# Mutating a nanobody against a sugar isomerase

The target is the D-lyxose/D-mannose family sugar isomerase from Candidatus Anammoximicrobium sp.

Target sequence: MVDKAREAYFDMFRRFQYPISDKLQKEMWVLDFGLGDFAHVGMAGIIWLNRQDYKYFGHEIYLLPGQMIPEHSHLPTAKGAAKMESWQPRRGMIYTFGEGEPTPEFLDKIPASQRDIVKSRHCTPLGIDEVADLNRLTAWHFMVAGPAGALVTEYGTFHDMDGLRFSNPKAKL

Starting nanobody, numbered sequentially along the chain: QVQLQESGGGLVQPGGSLRLSCAASGTVYSFIKVGWYRQAPGKERELVASIDIYGSTKYAESVEGRFTISRDNVKNTLYLQMNSLKPEDTAMYYCRDDTSDSWGQGTQVTVSS

This is the structural model for those sequences.
Amino acid sequence: MVDKAREAYFDMFRRFQYPISDKLQKEMWVLDFGLGDFAHVGMAGIIWLNRQDYKYFGHEIYLLPGQMIPEHSHLPTAKGAAKMESWQPRRGMIYTFGEGEPTPEFLDKIPASQRDIVKSRHCTPLGIDEVADLNRLTAWHFMVAGPAGALVTEYGTFHDMDGLRFSNPKAKL
Amino acid sequence: QVQLQESGGGLVQPGGSLRLSCAASGTVYSFIKVGWYRQAPGKERELVASIDIYGSTKYAESVEGRFTISRDNVKNTLYLQMNSLKPEDTAMYYCRDDTSDSWGQGTQVTVSS
């Protein structure tokens, strides 16, 4: 089952002509957030770096078509300030959801199992090489991949897992 | 449903080495936060070593410097290299995946002359 999930991402990488290095093959992780709905709520990723001493973080996020990272926020911890982050699709597109006036025309992009749970209802679609920032520290946010899936570079400040919170009480790392 | 299977336990003389393995199956996700625990007869189960996705490790004081935890995300496998074994290390060793709250059935390590 992990092998089948991993192959779906590698098939997507080939379709997008994304380099499949030895490091990616060895270190890419796959997650369903404990929700048991991987096709709709899940991700793969690789952490290139996470520097507490220099306070910066480099992460690639990989989402299959329509796949959602569940809504989350980052709180400050003993190791550092709340994480700030930015997202840049390198292939495909994402629907980014955050605070703001609801955009009801995009609510059907959210998997049905999550629609009544999420607090963020303002969607900004983000295309190749466009960049969006988390506009307020500690704000709830999430993303959903478009119909072709998405490869997304994440830039951020130091990431401490202890600061991560999900709005869905069943979700976890 | 995540299934965990330990292997690599056995009988070894004091000062010897063993390498434990824990293979995961039945999951669509990689280990994010995983560890080894042990339980000796009549004692509570205790954490031996853990590792997370960021490479951060923790070791029980009694094993630090002698045991090394590592992981292989491709094989979805967790390892524990145990060197300089002592009779006090005798226990049933279990792997645990925090995300699924799953435990293996255990592998026995016996250190005896």

All structures and outcomes here are computed rather than measured, so real binding may differ.

## 1. p.Tyr29Phe

The binder's Tyr29, in CDR1, rests against the target's Leu31, and p.Tyr29Phe removes its hydroxyl. For this mutant, predicted binding deteriorates. The model cannot place it reliably, so the hydroxyl's role is unexplained. The starting design remains the current lead.

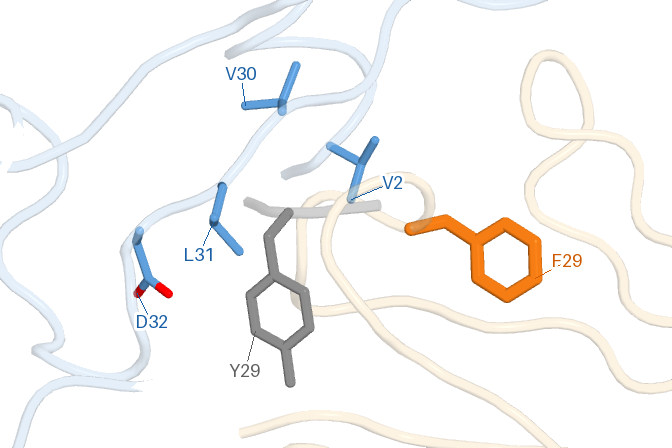
The p.Tyr29Phe mutant is laid onto the earlier pose, with the old side chain gray, the new one orange, and target Val2, Val30, Leu31 and Asp32 blue. Here and below, any dashes link polar atoms that lie close in one sampled model; the text goes by what most predictions agree on, which may be fewer bonds.

## 2. p.Ile32Pro

Ile32, also in CDR1, likewise touches target Leu31. One would expect the p.Ile32Pro mutant to bind more tightly than the current lead, which it replaces. Proline keeps that contact and reaches target Leu173, although binder Thr99 loses its hydrogen bond to the Leu173 backbone. The ring may stiffen the loop in a shape suited to these leucines.

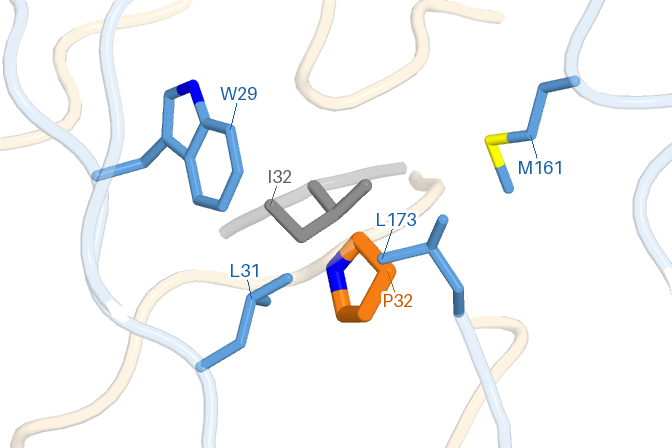
The p.Ile32Pro mutation is shown with target Trp29, Leu31, Met161 and Leu173.

## 3. p.Ser30Gly and p.Pro32Leu

Binder Ser30 lies against target Trp29 and hydrogen-bonds to the Val30 backbone through both its own backbone and its side chain. Pro32 meets target Leu31 and Leu173. Engineered into the current lead, p.Ser30Gly and p.Pro32Leu are predicted to loosen binding. No dependable pose emerges, but either mutation could make CDR1 too flexible.

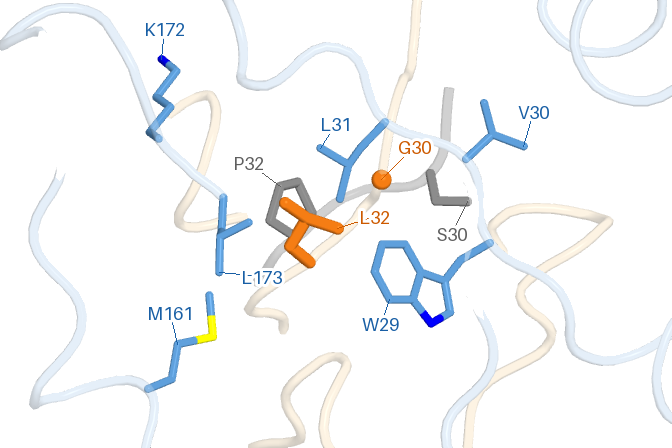
Target Trp29, Val30, Leu31 and Leu173 appear around p.Ser30Gly and p.Pro32Leu.

## 4. p.Ser30Ile and p.Thr99Ser

Here p.Ser30Ile removes the hydroxyl that bonds to target Val30, while p.Thr99Ser trims a CDR3 residue that touches target Lys172 and makes a backbone hydrogen bond with it. We'd expect binding to be far weaker than the current lead's. The placement is uncertain. Branched, nonpolar isoleucine may fit poorly beside the target's backbone, though the serine could share the blame.

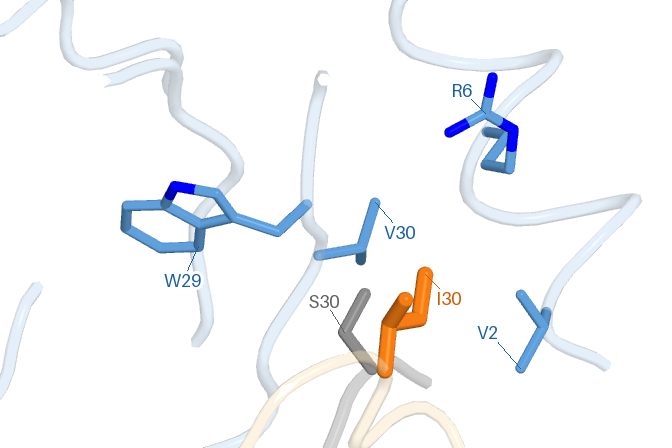
The p.Ser30Ile mutation is shown with target Val2, Arg6, Trp29 and Val30.

## 5. p.Tyr29Gly and p.Asp52Tyr

In the current lead, Tyr29 leans on target Asp32 and Phe38, and Asp52 of CDR2 on target Met161. With p.Tyr29Gly and p.Asp52Tyr, modelled binding deteriorates. The model settles on no clear arrangement, so the lost side chain and the added bulk are both plausible causes.

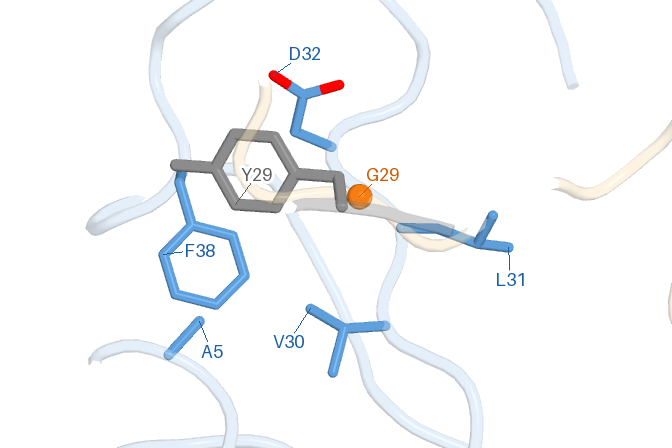
Target Leu31, Asp32 and Phe38 are drawn near p.Tyr29Gly.

## 6. p.Tyr29Met and p.Ser30Asn

The p.Tyr29Met mutation replaces the ring beside target Asp32 and Phe38, and p.Ser30Asn replaces the serine bonded to target Val30. One would expect this mutant to bind more tightly, and it becomes the current lead. Met29 lies along target Leu31 and Asp32, Asn30 preserves serine's contacts, and binder Val28 picks up target Asp32. Flexible methionine may fit better while the amide still satisfies the target's backbone, but their contributions cannot be separated.

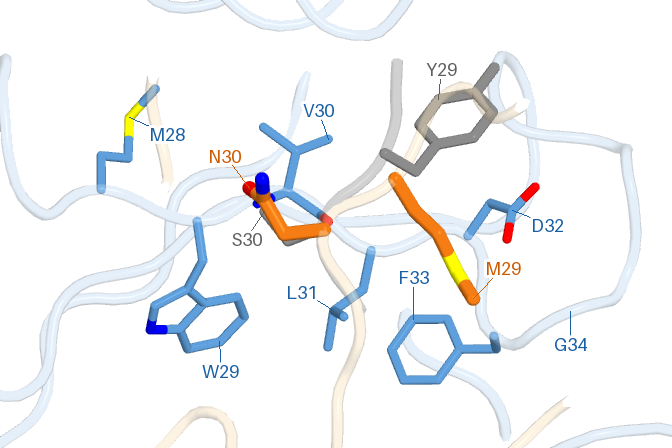
The p.Tyr29Met and p.Ser30Asn mutations appear with target Trp29, Val30, Leu31 and Asp32.

## 7. p.Gly55Arg and p.Ser56Asn

In CDR2, Gly55 has no consistent partner and Ser56 only grazes target Lys79. Together, p.Gly55Arg and p.Ser56Asn tighten predicted binding, and both are carried forward.

Arg55 rests on target Ile47 and hydrogen-bonds to the backbone of Ile47 and Trp48, while Asn56 brushes target Asn50, Phe158 and His159. Binder Met29 gains target Val30 and Phe38, as Val28 leaves Asp32. Arginine's long reach may explain the gain, although it is not tested alone.

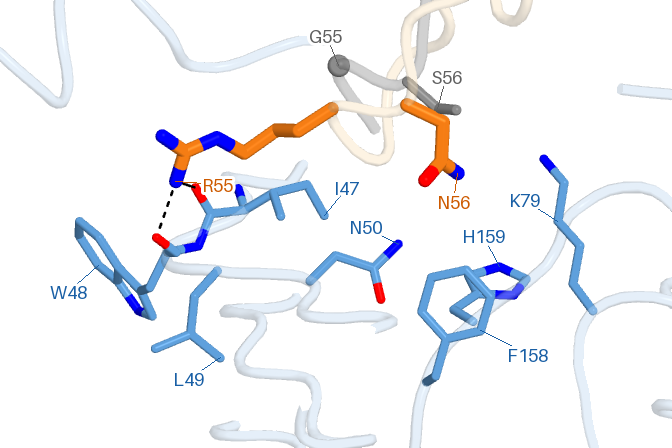
Target Ile47, Trp48, Asn50, Lys79 and His159 are drawn around p.Gly55Arg and p.Ser56Asn.

## 8. p.Lys33Ala

Binder Lys33 lies against target Met161, and p.Lys33Ala cuts it back to a methyl group. We'd expect weaker binding than the current lead's. Alanine makes no lasting contact, binder Asp52 also loses Met161, and Met29 loses target Val30 and Phe38. Lysine's long hydrocarbon stem probably covers the target methionine and helps seat neighboring residues.

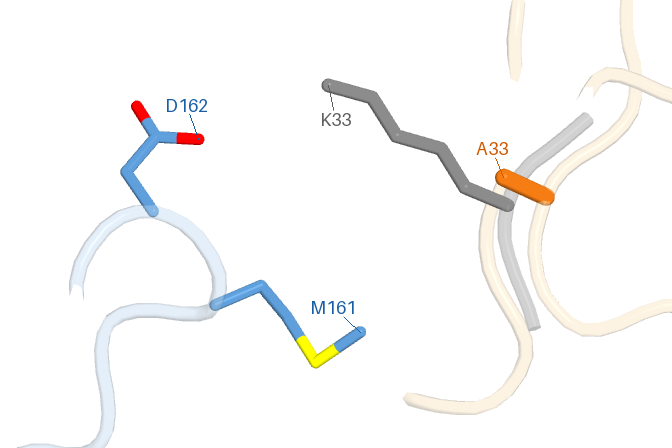
The p.Lys33Ala mutation is shown with target Met161 and Asp162.

## 9. p.Asn30Tyr and p.Tyr54Met

Binder Asn30 bonds to target Val30. Tyr54 nestles among target Ile47, Phe57, His159, Met161 and Leu173, hydrogen-bonding to His159 and, through its backbone, to Asn50. For the p.Asn30Tyr and p.Tyr54Met mutant, predicted binding deteriorates sharply. Without a trustworthy pose, we can only suspect crowding at position 30 or a poorly filled pocket at 54.

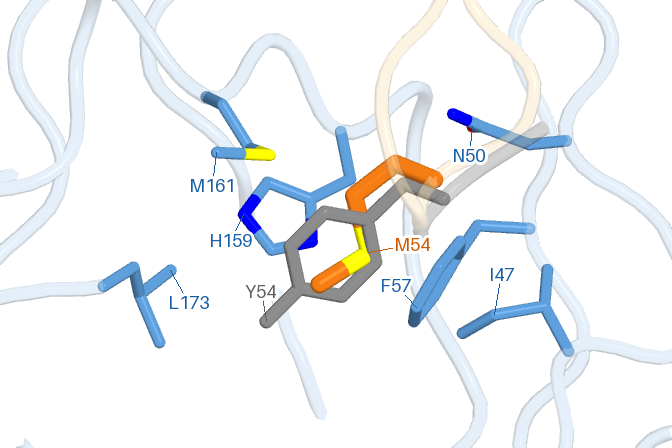
Target Ile47, Phe57, His159, Met161 and Leu173 are drawn around p.Tyr54Met.

## 10. p.Asp52Tyr and p.Tyr54Phe

The p.Asp52Tyr mutation enlarges a residue touching target Met161, and p.Tyr54Phe removes the hydroxyl near target His159. One would expect this mutant to bind more weakly than the current lead. Tyr52 only skims Met161. Phe54 keeps much of the pocket and adds target Trp29, but loses Phe57 and the hydrogen bonds, while binder Arg55 gains target Glu27. The hydroxyl may help position the ring, or Tyr52 may displace the loop.

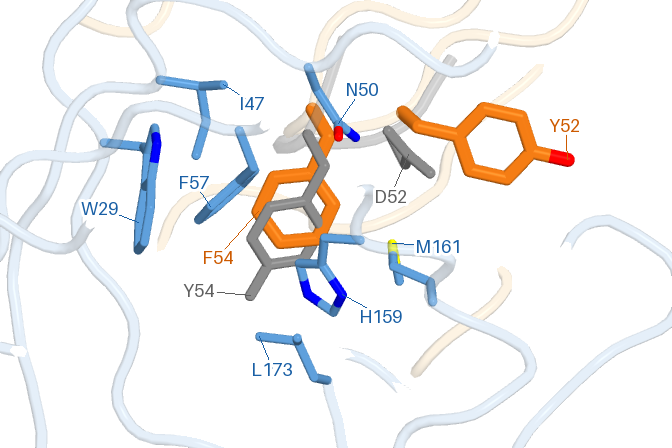
The p.Asp52Tyr and p.Tyr54Phe mutations appear with target Trp29, Ile47, Phe57, His159 and Met161.

## 11. p.Tyr54Lys

Binder Tyr54 occupies the largely hydrophobic pocket around target Ile47 and Phe57. Engineered alone into the current lead, p.Tyr54Lys is predicted to loosen binding greatly. The model finds no convincing pose. A flexible, charged chain is probably a poor substitute for a broad ring here, since burying a charge is costly.

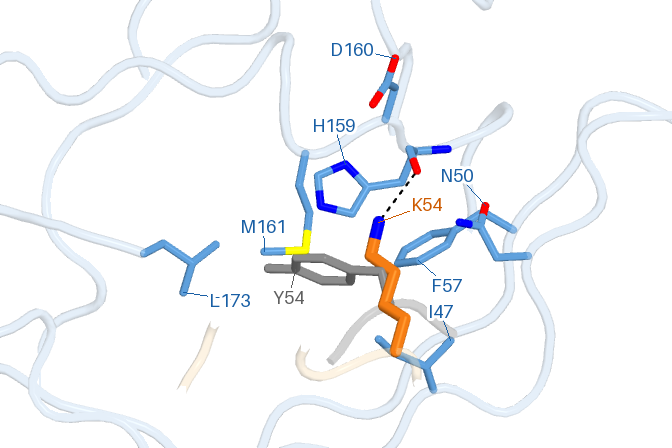
The p.Tyr54Lys mutation is shown with target Ile47, Phe57, His159 and Met161.

## 12. p.Val28Lys and p.Phe31Ile

In CDR1, Val28 touches target Met1, while Phe31 has no regular contact. With p.Val28Lys and p.Phe31Ile, we'd expect stronger binding, and this mutant becomes the current lead.

Lys28 still touches Met1 and Ile31 stays unengaged, so local contacts do not explain the result. Elsewhere, binder Lys33 gains a salt bridge to target Asp162 and Ile53 a backbone hydrogen bond to target Trp29, while Tyr54 loses its bond to His159. The loops may have settled differently.

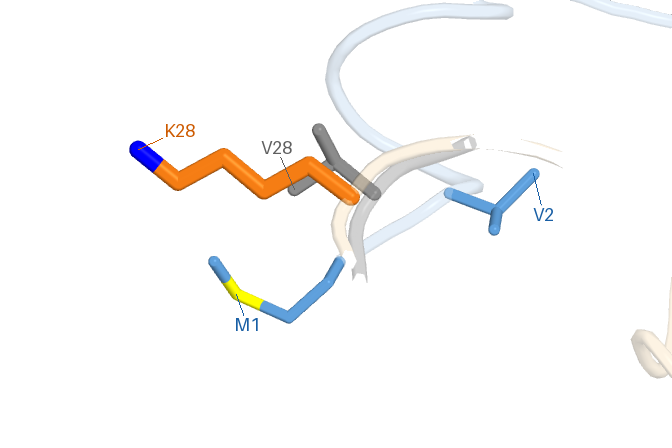
Target Met1 and Val2 are drawn beside p.Val28Lys.

## 13. p.Tyr54Lys and p.Asn56Tyr

Binder Tyr54 still fills its pocket, and Asn56 now bonds to the backbone of target His159. With p.Tyr54Lys and p.Asn56Tyr, computed binding deteriorates greatly. Lys54 hydrogen-bonds to His159 but loses target Phe57, Leu173 and Asn50, and Tyr56 trades the backbone bond for contact with target Lys79. Binder Ile53 also loses its bond to Trp29. Given mutant 11, the lysine could account for much of the decline.

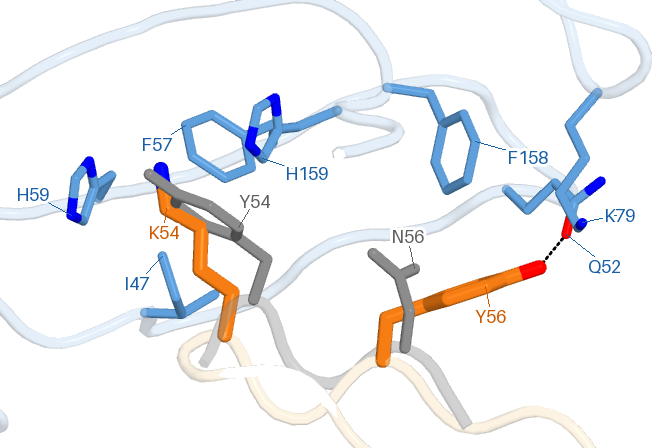
The p.Tyr54Lys and p.Asn56Tyr mutations appear with target Ile47, Phe57, Lys79 and His159.

## 14. p.Asn30Leu and p.Arg55Met

Binder Asn30 holds the backbone of target Val30. Arg55, though close to the target's positive Lys23, forms a salt bridge with Glu27, touches Ile47 and bonds to the Trp48 backbone. One would expect the p.Asn30Leu and p.Arg55Met mutant to bind far more weakly than the current lead. Leu30 and Met55 still touch target Trp29 and Ile47, respectively, but their polar links vanish. Hydrophobic contact apparently cannot replace them.

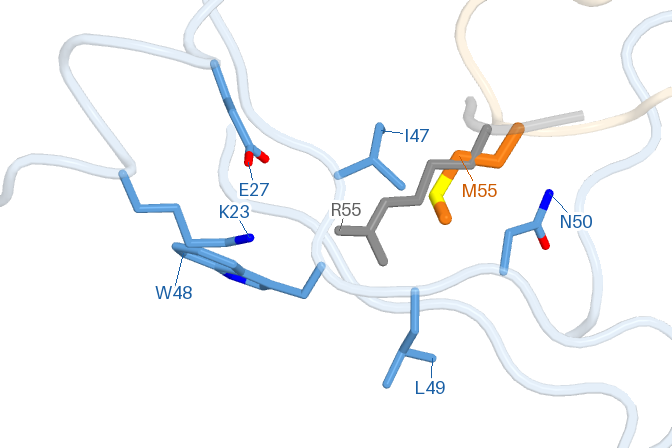
Target Lys23, Glu27, Ile47 and Trp48 are drawn around p.Arg55Met.

## 15. p.Thr27Tyr and p.Ile53Leu

Binder Thr27 grazes target Met1 and Val2, and Ile53 sits on target Trp29 and Leu31. Introducing p.Thr27Tyr and p.Ile53Leu roughly preserves predicted binding, so the current lead stays. Leu53 keeps the packing without the backbone bond to Trp29, while Tyr27 pairs backbones with Val2. Binder Met29 gains target Ala5, and Tyr54 gains Trp29. Gains and losses may cancel.

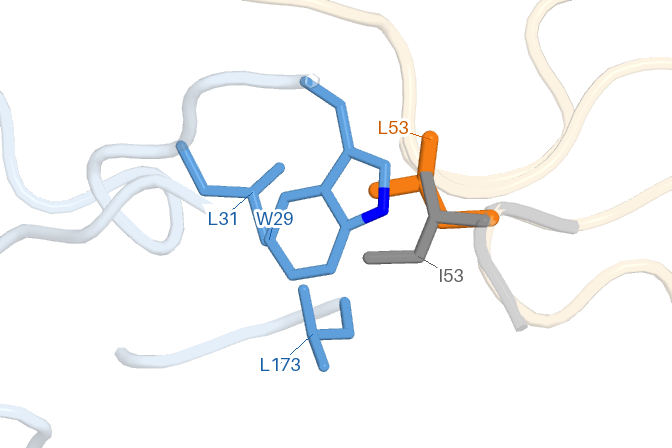
The p.Ile53Leu mutation is shown with target Trp29, Leu31 and Leu173.

## 16. p.Asp52Trp and p.Ile53Tyr

Binder Asp52 adjoins target Met161, and Ile53 covers target Trp29 and Leu31. With p.Asp52Trp and p.Ile53Tyr, we'd expect binding to be much weaker than the current lead's. Both rings keep those neighbors and reach target Leu173. However, binder Lys33 loses its salt bridge, and Tyr54 loses target Asn50 and Phe57. The bulk seems to disturb more valuable interactions than it creates.

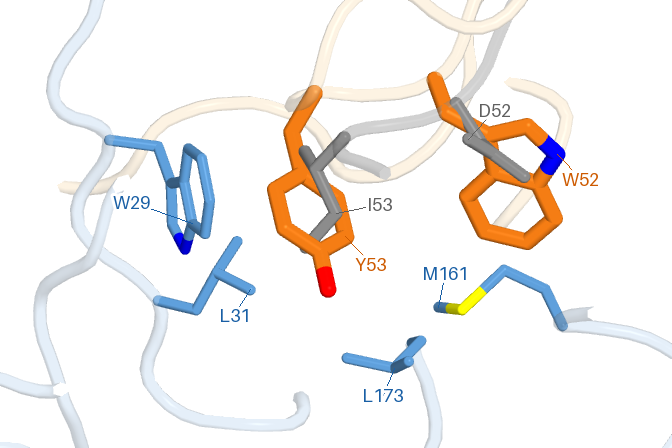
Target Trp29, Leu31, Met161 and Leu173 appear around p.Asp52Trp and p.Ile53Tyr.

## 17. p.Pro32Tyr and p.Tyr54Pro

Binder Pro32 touches target Leu31 and Leu173, beside the pocket holding Tyr54. For the p.Pro32Tyr and p.Tyr54Pro mutant, predicted binding falls steeply. Tyr32 adds target Met161, but Pro54 retains only Ile47 and Met161, and binder Lys33 loses its salt bridge. Proline lacks both an aromatic ring and a backbone NH, which may explain the lost packing and Asn50 bond, though Tyr32 could also crowd its neighbors.

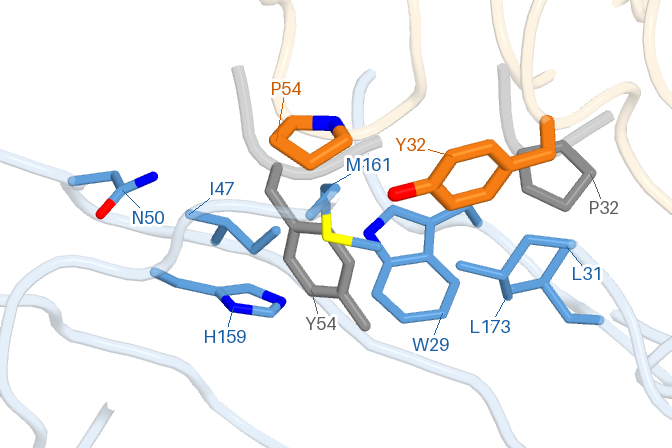
The p.Pro32Tyr and p.Tyr54Pro mutations appear with target Leu31, Ile47, Asn50, Met161 and Leu173.

## 18. p.Lys28Met and p.Ile53Gly

The p.Lys28Met mutation removes a charge beside target Met1, and p.Ile53Gly deletes the side chain covering target Trp29 and Leu31. One would expect this mutant to bind far more weakly than the current lead. Its pose is unresolved. Glycine may expose that hydrophobic patch and slacken CDR2, although its effect is not isolated.

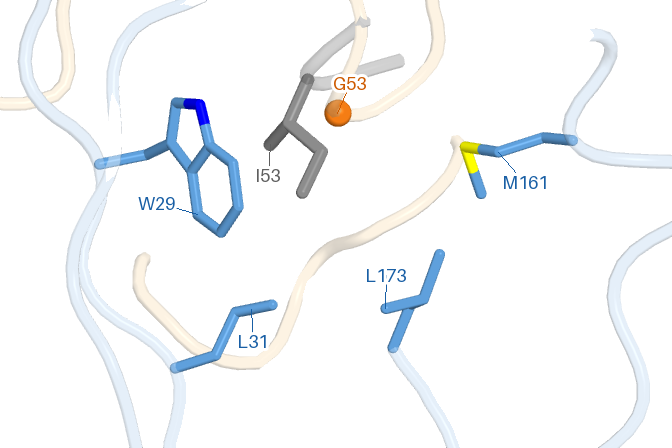
The p.Ile53Gly mutation is shown with target Trp29, Leu31, Met161 and Leu173.

## What this target wants from a binder

The best design is mutant 12, which has a confidently modelled interface and is predicted to bind far better than the start. It carries p.Val28Lys, p.Tyr29Met, p.Ser30Asn, p.Phe31Ile, p.Ile32Pro, p.Gly55Arg and p.Ser56Asn.

Final sequence: QVQLQESGGGLVQPGGSLRLSCAASGTKMNIPKVGWYRQAPGKERELVASIDIYRNTKYAESVEGRFTISRDNVKNTLYLQMNSLKPEDTAMYYCRDDTSDSWGQGTQVTVSS

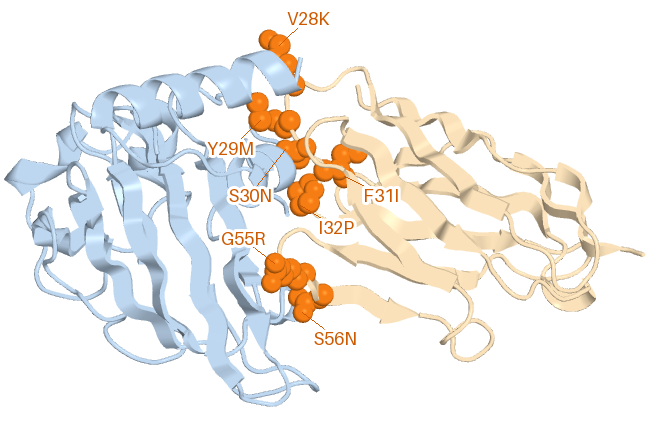
The whole final complex has the target in pale blue, the binder in pale orange, and side chains that differ from the start as orange spheres.

In CDR1, the predictions favor a loop fitted along the target's Trp29 to Leu31 strand. That means methionine at 29, a small hydrogen-bonding residue such as asparagine or serine at 30, and proline at 32. Lysine at 33 reaches target Met161 and Asp162.

In CDR2, they favor compact aspartate at 52, isoleucine or leucine at 53, and especially tyrosine at 54, in the pocket formed by target Ile47, Phe57, His159, Met161 and Leu173. Arginine at 55 and asparagine at 56 add polar links to target Glu27 and the target's backbone.

The predictions disfavor nonpolar or bulky residues at 30, large aromatics at 52, glycine at 29, 30 or 53, shortening Lys33 and replacing Tyr54. Single mutations support the preferences at 32, 33 and 54, while the others rest on paired changes and are less certain.